# Reading an antibody's interface with a Csx3 protein

The starting design was an antibody Fv, a pair of heavy and light variable domains, set against the loops and strands of a bacterial CRISPR-associated protein of the Csx3 family. All structures and binding outcomes here were computed, and none was measured.

Target sequence: MVRFEVKELSEIDATLVEFEIVDGVLSVEEGFSIELPEVPFDKGVILSGRGPIWFYGRLLHAYHPSRWVAVFDPRLGAVVVASHWRGVSEGTVIPREKLR

Starting design: VH: EVQLVQSGAEVKKPGASVKVSCKASGYDFTDSDFHWVRQAPGQGLEWIGGISLFFGGTYYRRKFQGRVTMTADTSTSTVYMELSSLRSEDTAVYYCARSLRNYKPGRGGLLYWGQGTLVTVSS VL: DVQVTQSPSSLSASVGDRVTITCRSSQSLLGSSGINYLSWYLHKPGKAPQLLIYDASNRASGVPDRFSGSGSGTDFTLTISSLQPEDFATYYCLQSLDEEMTFGQGTKVEIK

Folding the sequences together gives this model.
């Protein structure tokens, strides 16, 4: 079971999507049956949570229509991995203090 | 107080390039978005492009794509606009501007403006 | 591309008149956060443009109360409630929703 929390960030124009895999390991069948949160696509999306690499692939694919998509890394902050907005460069690191 | 001070007037031949500087004062230079806007004689305001120092990208009006380059030097708190392959139609006053809001592209409008730089392109 | 069109292109008015200028966008400028990506500027020859209104309706710091902005989506209005001598200028709207921001063509406010 995957639990999501979605919040609009106050300082940057982005939605934070946090997930938690509850009750052990996420199977591929469960990972593709789960309904993902809807988010606005006219701003950035930041993905945060502990999960398997293939599940991040599903999440990135689903949220790719957003202006940009970032993945939170506890050591770095949010790393922009895809951007449709030329003013936001792929590889930009958003410091964790901007994610509140 | 945010101030934007631009380089002086330039006279150029067609086919040349011009690089206009805009020195910013303030502690949040690397958090800022800067824009360039021009006005040709008898014409309205025209947005040329912008640079986001926080997000690390540039965005140009399509009309100028391939002729314009916007850069920054953080050690001098200065942004630059270079326009190449100049034509007589590029004769204008060029303004740099800084957005009111950091981190939120397109929000808050262009609050702080430089004094303008006249670029004259004539044979 | 998002295009914005101002109306009228010019107008003549007297000190004390109420002036309205409209800006119409080819696409909605209303973002998902409920904010409109539209701003208004005053411009006089030989001076830098001056921001009047941002986010469609917010007055910039130091801008007199006689200036107000309204509208949402595709239709926006700048209102000057009582025109002053220093208000004779050209006014521009700017859309900033798109990566390629665009100014309206301008509205020249002239003394009658």
């Amino acid at each position: 079971m995957v639990r999501f929390e979605v919040k609009e960030l106050s300082e940057i124009d982005a939605t934070l999507v946090e997930f938690e895999i509850v009750d052990g390991v996420l199977s591929v069948e469960e990972g593709f049956s789960i309904e993902l949160p809807e988010v606005p696509f006219d701003k950035g999306v930041i993905l945060s949570g502990r999960g398997p690499i293939w599940f991040y692939g599903r999440l990135l694919h689903a949220y790719h229509p957003s202006r940009w998509v970032a993945v939170f890394d506890p050591r770095l902050g949010a790393v922009v991995v895809a951007s449709h907005w030329r003013g936001v460069s792929e590889g930009t690191v958003i410091p964790r203090e901007k994610l509140r | 107080e945010v101030q934007l001070v631009q380089s002086g007037a330039e006279v150029k031949k067609p086919g040349a390039s011009v690089k206009v500087s805009c020195k910013a004062s303030g502690y949040d230079f690397t958090d800022s978005d800067f824009h360039w806007v021009r006005q040709a004689p008898g014409q309205g305001l025209e947005w040329i492009g912008g640079i986001s120092l926080f997000f690390g990208g540039t965005y140009y009006r399509r009309k100028f794509q391939g002729r314009v380059t916007m850069t920054a030097d953080t050690s001098t708190s200065t942004v630059y606009m270079e326009l190449s392959s100049l034509r007589s139609e590029d004769t204008a006053v060029y303004y740099c501007a800084r957005s009111l809001r950091n981190y939120k592209p397109g929000r808050g409008g262009l609050l702080y403006w430089g004094q303008g730089t006249l670029v004259t392109v004539s044979s | 591309d998002v295009q914005v069109t101002q109306s009228p292109s010019s107008l003549s008015a007297s000190v004390g008149d109420r002036v309205t200028i409209t800006c119409r966008s080819s696409q909605s400028l209303l973002g998902s956060s409920g904010i409109n990506y539209l701003s208004w500027y005053l411009h006089k020859p030989g001076k830098a443009p001056q921001l009047l209104i941002y986010d469609a309706s917010n007055r910039a710091s130091g801008v007199p109360d006689r200036f107000s902005g309204s509208g949402s989506g595709t239709d926006f209005t700048l209102t000057i409630s009582s025109l002053q001598p220093e208000d004779f200028a050209t006014y521009y709207c700017l859309q900033s929703l798109d990566e390629e921001m665009t100014f309206g063509q301008g509205t020249k406010v002239e003394i009658k």

Numbering runs sequentially along each chain. Binder residues are labelled heavy or light, and unlabelled residues belong to the target.

In CDR-H2, heavy F55 rested against W68 and V88 and made backbone hydrogen bonds to S89 and T92, while heavy F54 met P95 and K98. From CDR-H3, heavy Y103 and heavy K104 covered the stretch from E11 to D13. Light S32 and light S33 made polar contacts around D42 and K43, and light E99 formed a salt bridge with R86. Each step was compared with the incumbent, the best design up to that point.

## The heavy-chain aromatics and CDR-H3

In step 1, the heavy F55T/S99E/K104T change seemed to hurt predicted binding badly. The variant could not be placed reliably on the target, so its contacts were unknown. Threonine is much smaller than the ring that had lain against W68 and V88, and glutamate added a charge at heavy 99, which had lacked a stable contact. Either could have mattered, as could the loss of the lysine.

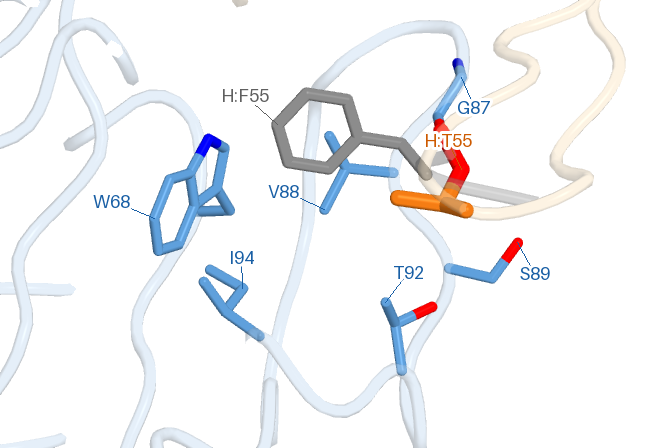
Heavy F55T is shown near target W68, V88 and I94, with the old side chain gray, the new one orange and target residues blue. Here and below, any dashes link polar atoms that lie close in one sampled model; the text counts only contacts that most of the models share.

Should the binder carry heavy F54H/Y103L/K104E, as in step 2, its affinity was predicted to fall steeply. Again no dependable complex emerged. Leucine could not reproduce the tyrosine's side-chain hydrogen bond to K98, and glutamate at heavy 104 might have been repelled by E11 and D13, though no substitution was tested alone. The starting design remained the incumbent.

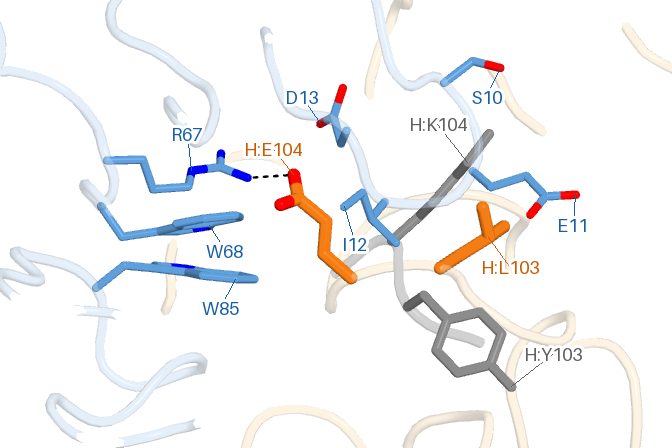
Heavy Y103L/K104E is shown with target residues including E11, I12 and D13.

Edited by heavy K104T and light D98S in step 3, the binder was expected to bind more strongly, and both substitutions were carried forward. Threonine kept the lysine's contacts with I12 and D13 but gave up E11 and the backbone of S10. Light 98 only grazed W85 before and after. Elsewhere, heavy F55 reached I94, and heavy R107 formed a salt bridge with D13 while approaching the similarly charged R67. Some contacts lapsed, including the bond from light Y37 to D13.

The gain may have come from this wider resettling. Because heavy K104T was acceptable here, suspicion for step 1 shifted toward its two companions.

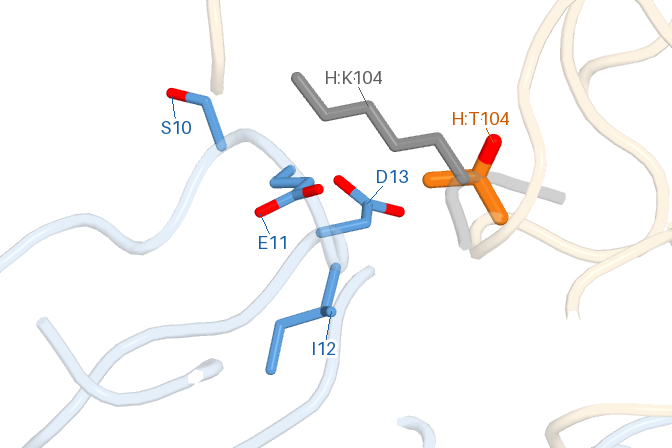
Heavy K104T is shown beside target S10, E11, I12 and D13.

Predicted binding after heavy F55R and light S98I in step 4: sharply reduced. The model found no trustworthy arrangement of the complex. A charged arginine was plausibly a poor match for the nonpolar patch of W68, V88 and I94, although the bulkier isoleucine near W85 could have contributed.

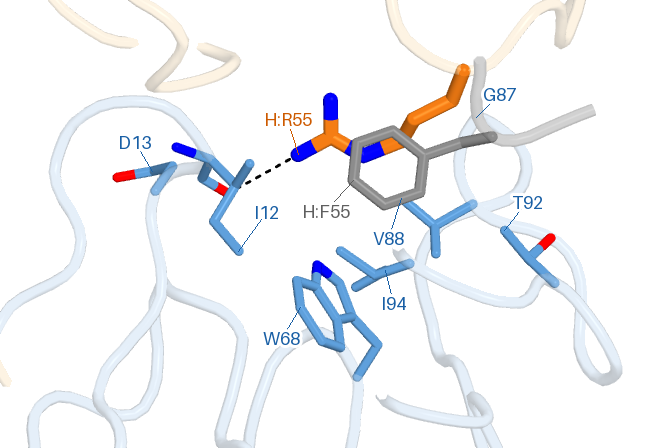
Heavy F55R is shown with target residues including W68, V88 and I94.

## The W85 to S89 loop and the interface rim

The light E100D change in step 5 seemed to do nothing to predicted binding, and it was set aside. The glutamate had held no lasting contact, and the shorter aspartate merely brushed R86.

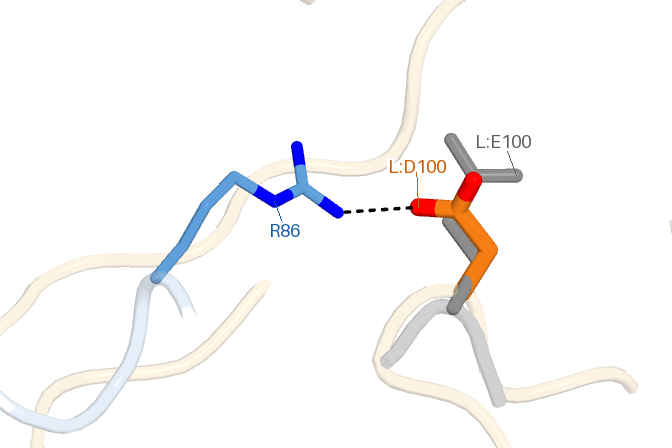
Light E100D is shown near target R86.

With heavy N102L in step 6, affinity was expected to hold steady, so the incumbent stood. Neither the polar asparagine nor the nonpolar leucine engaged the target consistently, which probably explained the indifference.

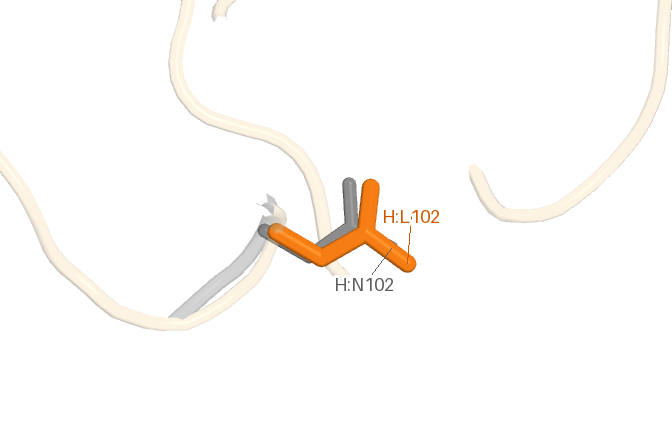
Heavy N102L is shown with no target residue close enough to draw.

Given heavy G57K in step 7, the binder was predicted to bind far less strongly. Glycine had lightly touched R86, G87 and S89, whereas lysine pressed against R86 and G87. Nearby, heavy F55 gained packing against T92 but lost W68, I94 and its backbone hydrogen bond with S89.

Since this substitution came alone, the loss could be assigned to it. Glycine allows close approach and unusual backbone angles, so adding a long side chain probably unseated CDR-H2. New contacts at a substituted position can come at a neighbour's expense.

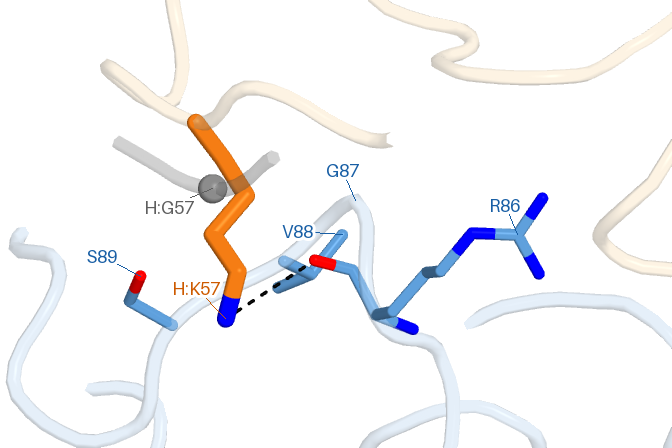
Heavy G57K is shown beside target R86, G87, V88 and S89.

Modelled binding after heavy G56Q and light E99L in step 8: essentially unchanged, and neither was kept. Heavy 56 bonded to S89 through its backbone, which glutamine could do as well as glycine. Leucine preserved the packing against W85 and R86 but lost the glutamate's hydrogen bond to the R86 backbone. A restored bond from light L97 to R67 may have helped compensate.

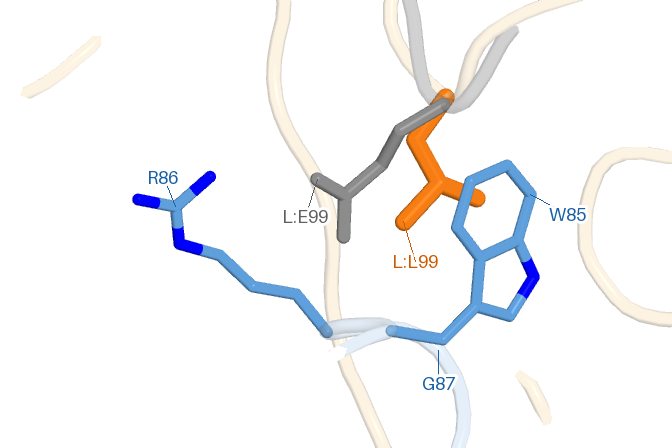
Light E99L is shown with target W85, R86 and G87.

In step 9, heavy F55H with light L97W appeared to hurt computed binding severely. Histidine retained the backbone bonds and the V88 contact but lost W68 and I94. Tryptophan, replacing a leucine that had skimmed R67 and W85, lay against D42 and made a backbone bond to R67.

Threonine, arginine and histidine at heavy 55 had now all accompanied large losses. This suggested a need for a large nonpolar ring, though each had arrived with other substitutions.

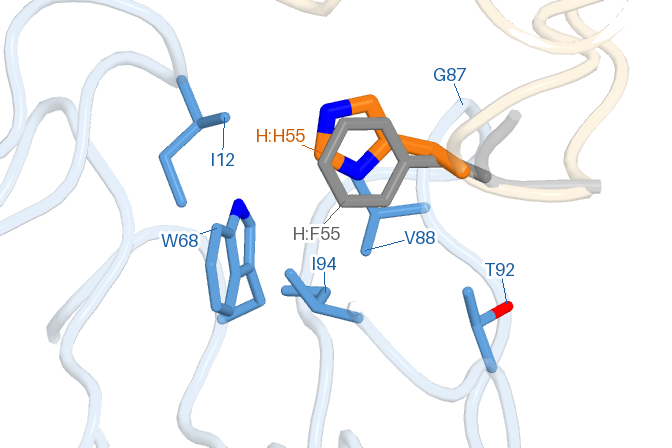
Heavy F55H is shown among target residues including W68, V88, T92 and I94.

When the binder carried heavy G56R/R107N and light E99D in step 10, its affinity was predicted to rise, and this design became the incumbent. Aspartate at light 99 kept the glutamate's contacts and added a salt bridge and another hydrogen bond with R86, which heavy Y59 now also touched. Heavy R56 retained the backbone bond to S89. Asparagine at heavy 107 surrendered the D13 salt bridge and the contacts with D42 and R67, but it also removed a positive charge from beside R67.

A closer fit around R86 and relief of repulsion were both reasonable explanations, and this step could not separate them.

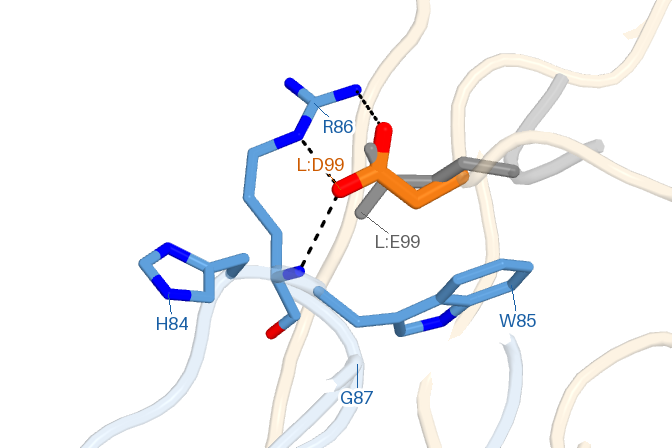
Light E99D is shown beside target H84, W85, R86 and G87.

Edited by light E100D in step 11, the new incumbent was expected to bind more strongly, and the substitution was retained. Both acids only skirted R86, so direct contact did not explain the gain. Farther away, heavy N107 bonded to D13, light S33 took over P40 from light S32, and light S32 exchanged one bond to D42 for one to the F41 backbone. The same substitution had been neutral in step 5, so its value evidently depended on the surrounding sequence.

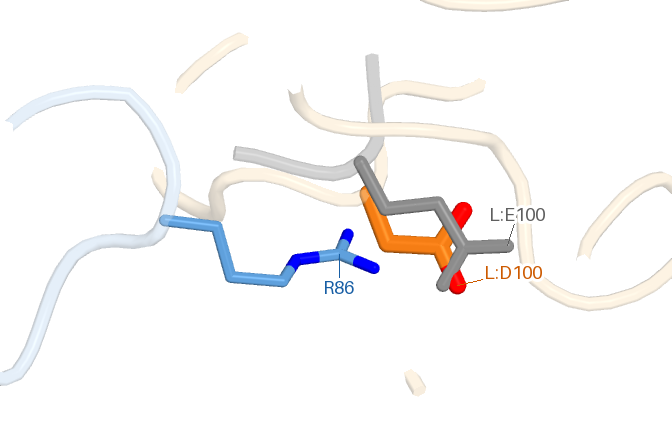
Light E100D is shown alongside target R86.

Predicted binding after heavy R56K in step 12: about the same, so arginine stayed. Glycine, glutamine, arginine and lysine had all made the backbone bond to S89, suggesting that the side chain mattered little at heavy 56.

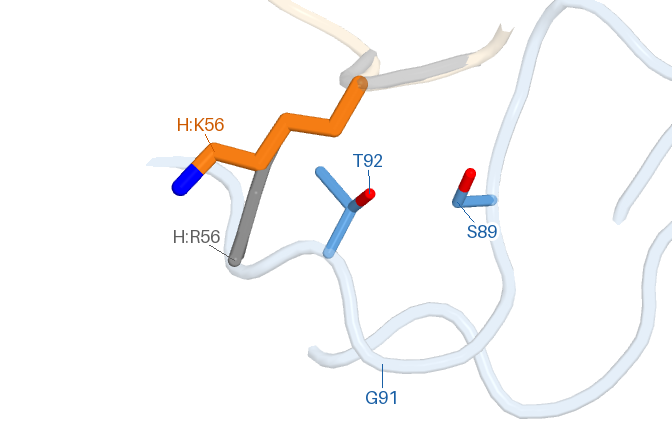
Heavy R56K is shown near target S89, G91 and T92.

## CDR-L1 and the D42 loop

The light Y37I/D100E change in step 13 seemed to hurt modelled binding and was dropped. Tyrosine had leaned on D42 and hydrogen-bonded to both its side chain and its backbone. Isoleucine, shorter and without a hydroxyl, made no persistent contact. That loss was a plausible cost, but the other substitution reversed the gain-producing change of step 11, so the blame could not be divided. A new salt bridge from light E100 to R86 did not rescue the pair.

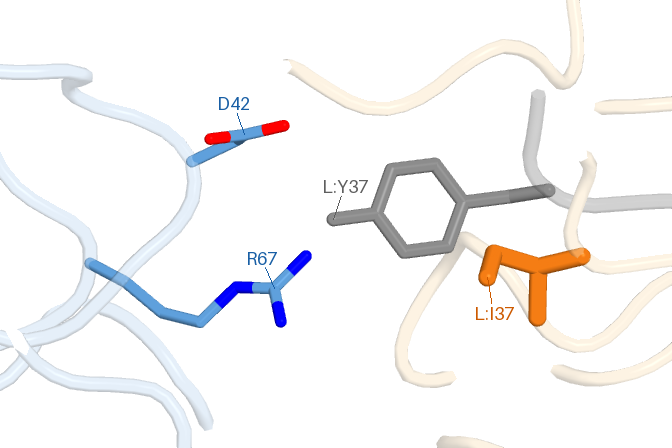
Light Y37I is shown with target D42 and R67.

## CDR-H3 between I12 and W85

With heavy P105V in step 14, affinity was computed to hold steady, and proline stayed. Valine kept the W85 contact and added G87 and V88, but touching more residues brought no evident benefit.

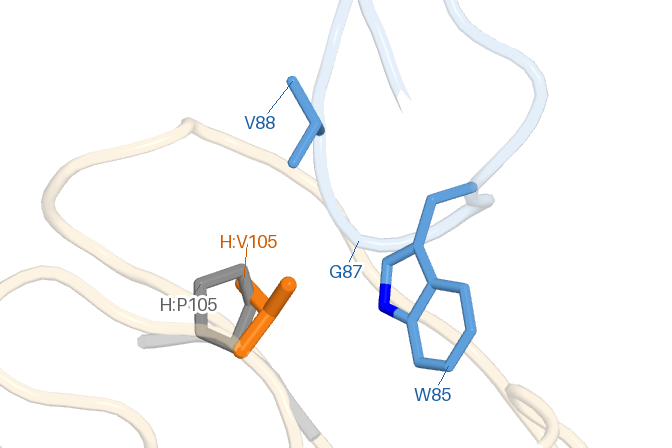
Heavy P105V is shown beside target W85, G87 and V88.

Given heavy F54L/Y103I/P105Q in step 15, the binder was predicted to bind about as strongly, leaving the incumbent in place. Leucine made only glancing contacts where phenylalanine had covered I94 and P95, and isoleucine lost the tyrosine's hold on E11, I12 and K98. Glutamine traded packing against W85 for hydrogen bonds to R67 and W68. Either those bonds offset the losses, or these two aromatics contributed less than their contacts implied.

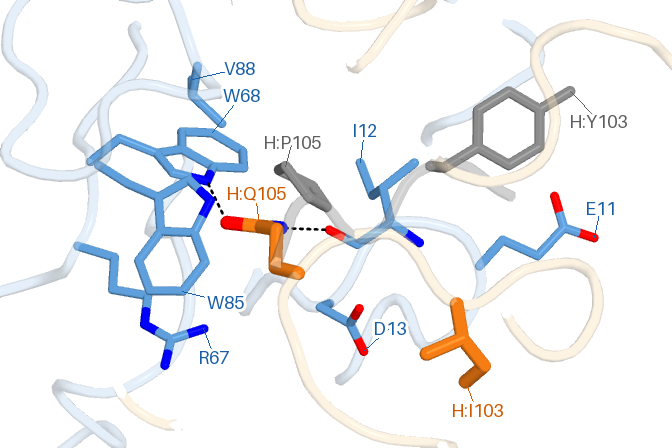
Heavy Y103I/P105Q is shown with target residues including I12, D13, R67, W68 and W85.

## The interface as a whole

The best design was the incumbent from step 11, carrying heavy G56R/K104T/R107N and light D98S/E99D/E100D. Its predicted binding was far better than that of the starting design, and its interface was modelled with confidence.

Final design: VH: EVQLVQSGAEVKKPGASVKVSCKASGYDFTDSDFHWVRQAPGQGLEWIGGISLFFRGTYYRRKFQGRVTMTADTSTSTVYMELSSLRSEDTAVYYCARSLRNYTPGNGGLLYWGQGTLVTVSS VL: DVQVTQSPSSLSASVGDRVTITCRSSQSLLGSSGINYLSWYLHKPGKAPQLLIYDASNRASGVPDRFSGSGSGTDFTLTISSLQPEDFATYYCLQSLSDDMTFGQGTKVEIK

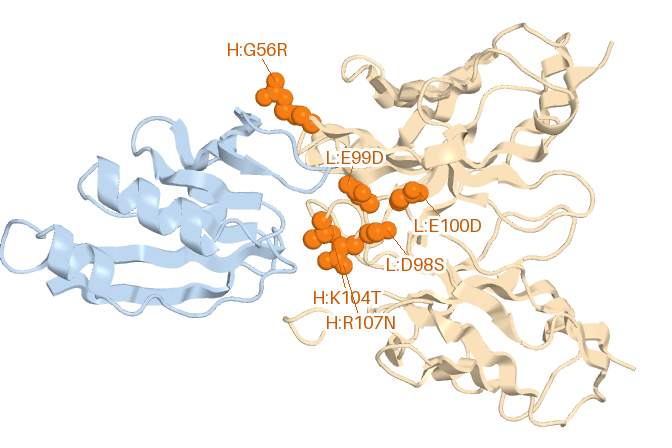
The final complex is shown with the target pale blue, the binder pale orange and side chains that differ from the start as orange spheres.

The predictions favored a closely seated CDR-H2, with phenylalanine at heavy 55 against W68, V88 and I94, backbone bonds to S89 and T92, and glycine at heavy 57. In the light chain they favored short acids at light 99 and light 100 near R86, although only the latter was tested alone and its benefit depended on context. Hydroxyl-bearing side chains at light 32, light 33 and light 37 held the D42 loop. Near D13, the favored design had small, neutral polar residues at heavy 104 and heavy 107, each introduced alongside other substitutions.

Heavy 56, heavy 102 and heavy 105 tolerated the alternatives tried, as did heavy 54 and heavy 103 in one combination. The predictions argued most directly against a long side chain at heavy 57. With less certainty, they also disfavored polar or charged replacements at heavy 55, an acid at heavy 104 and the loss of tyrosine at light 37.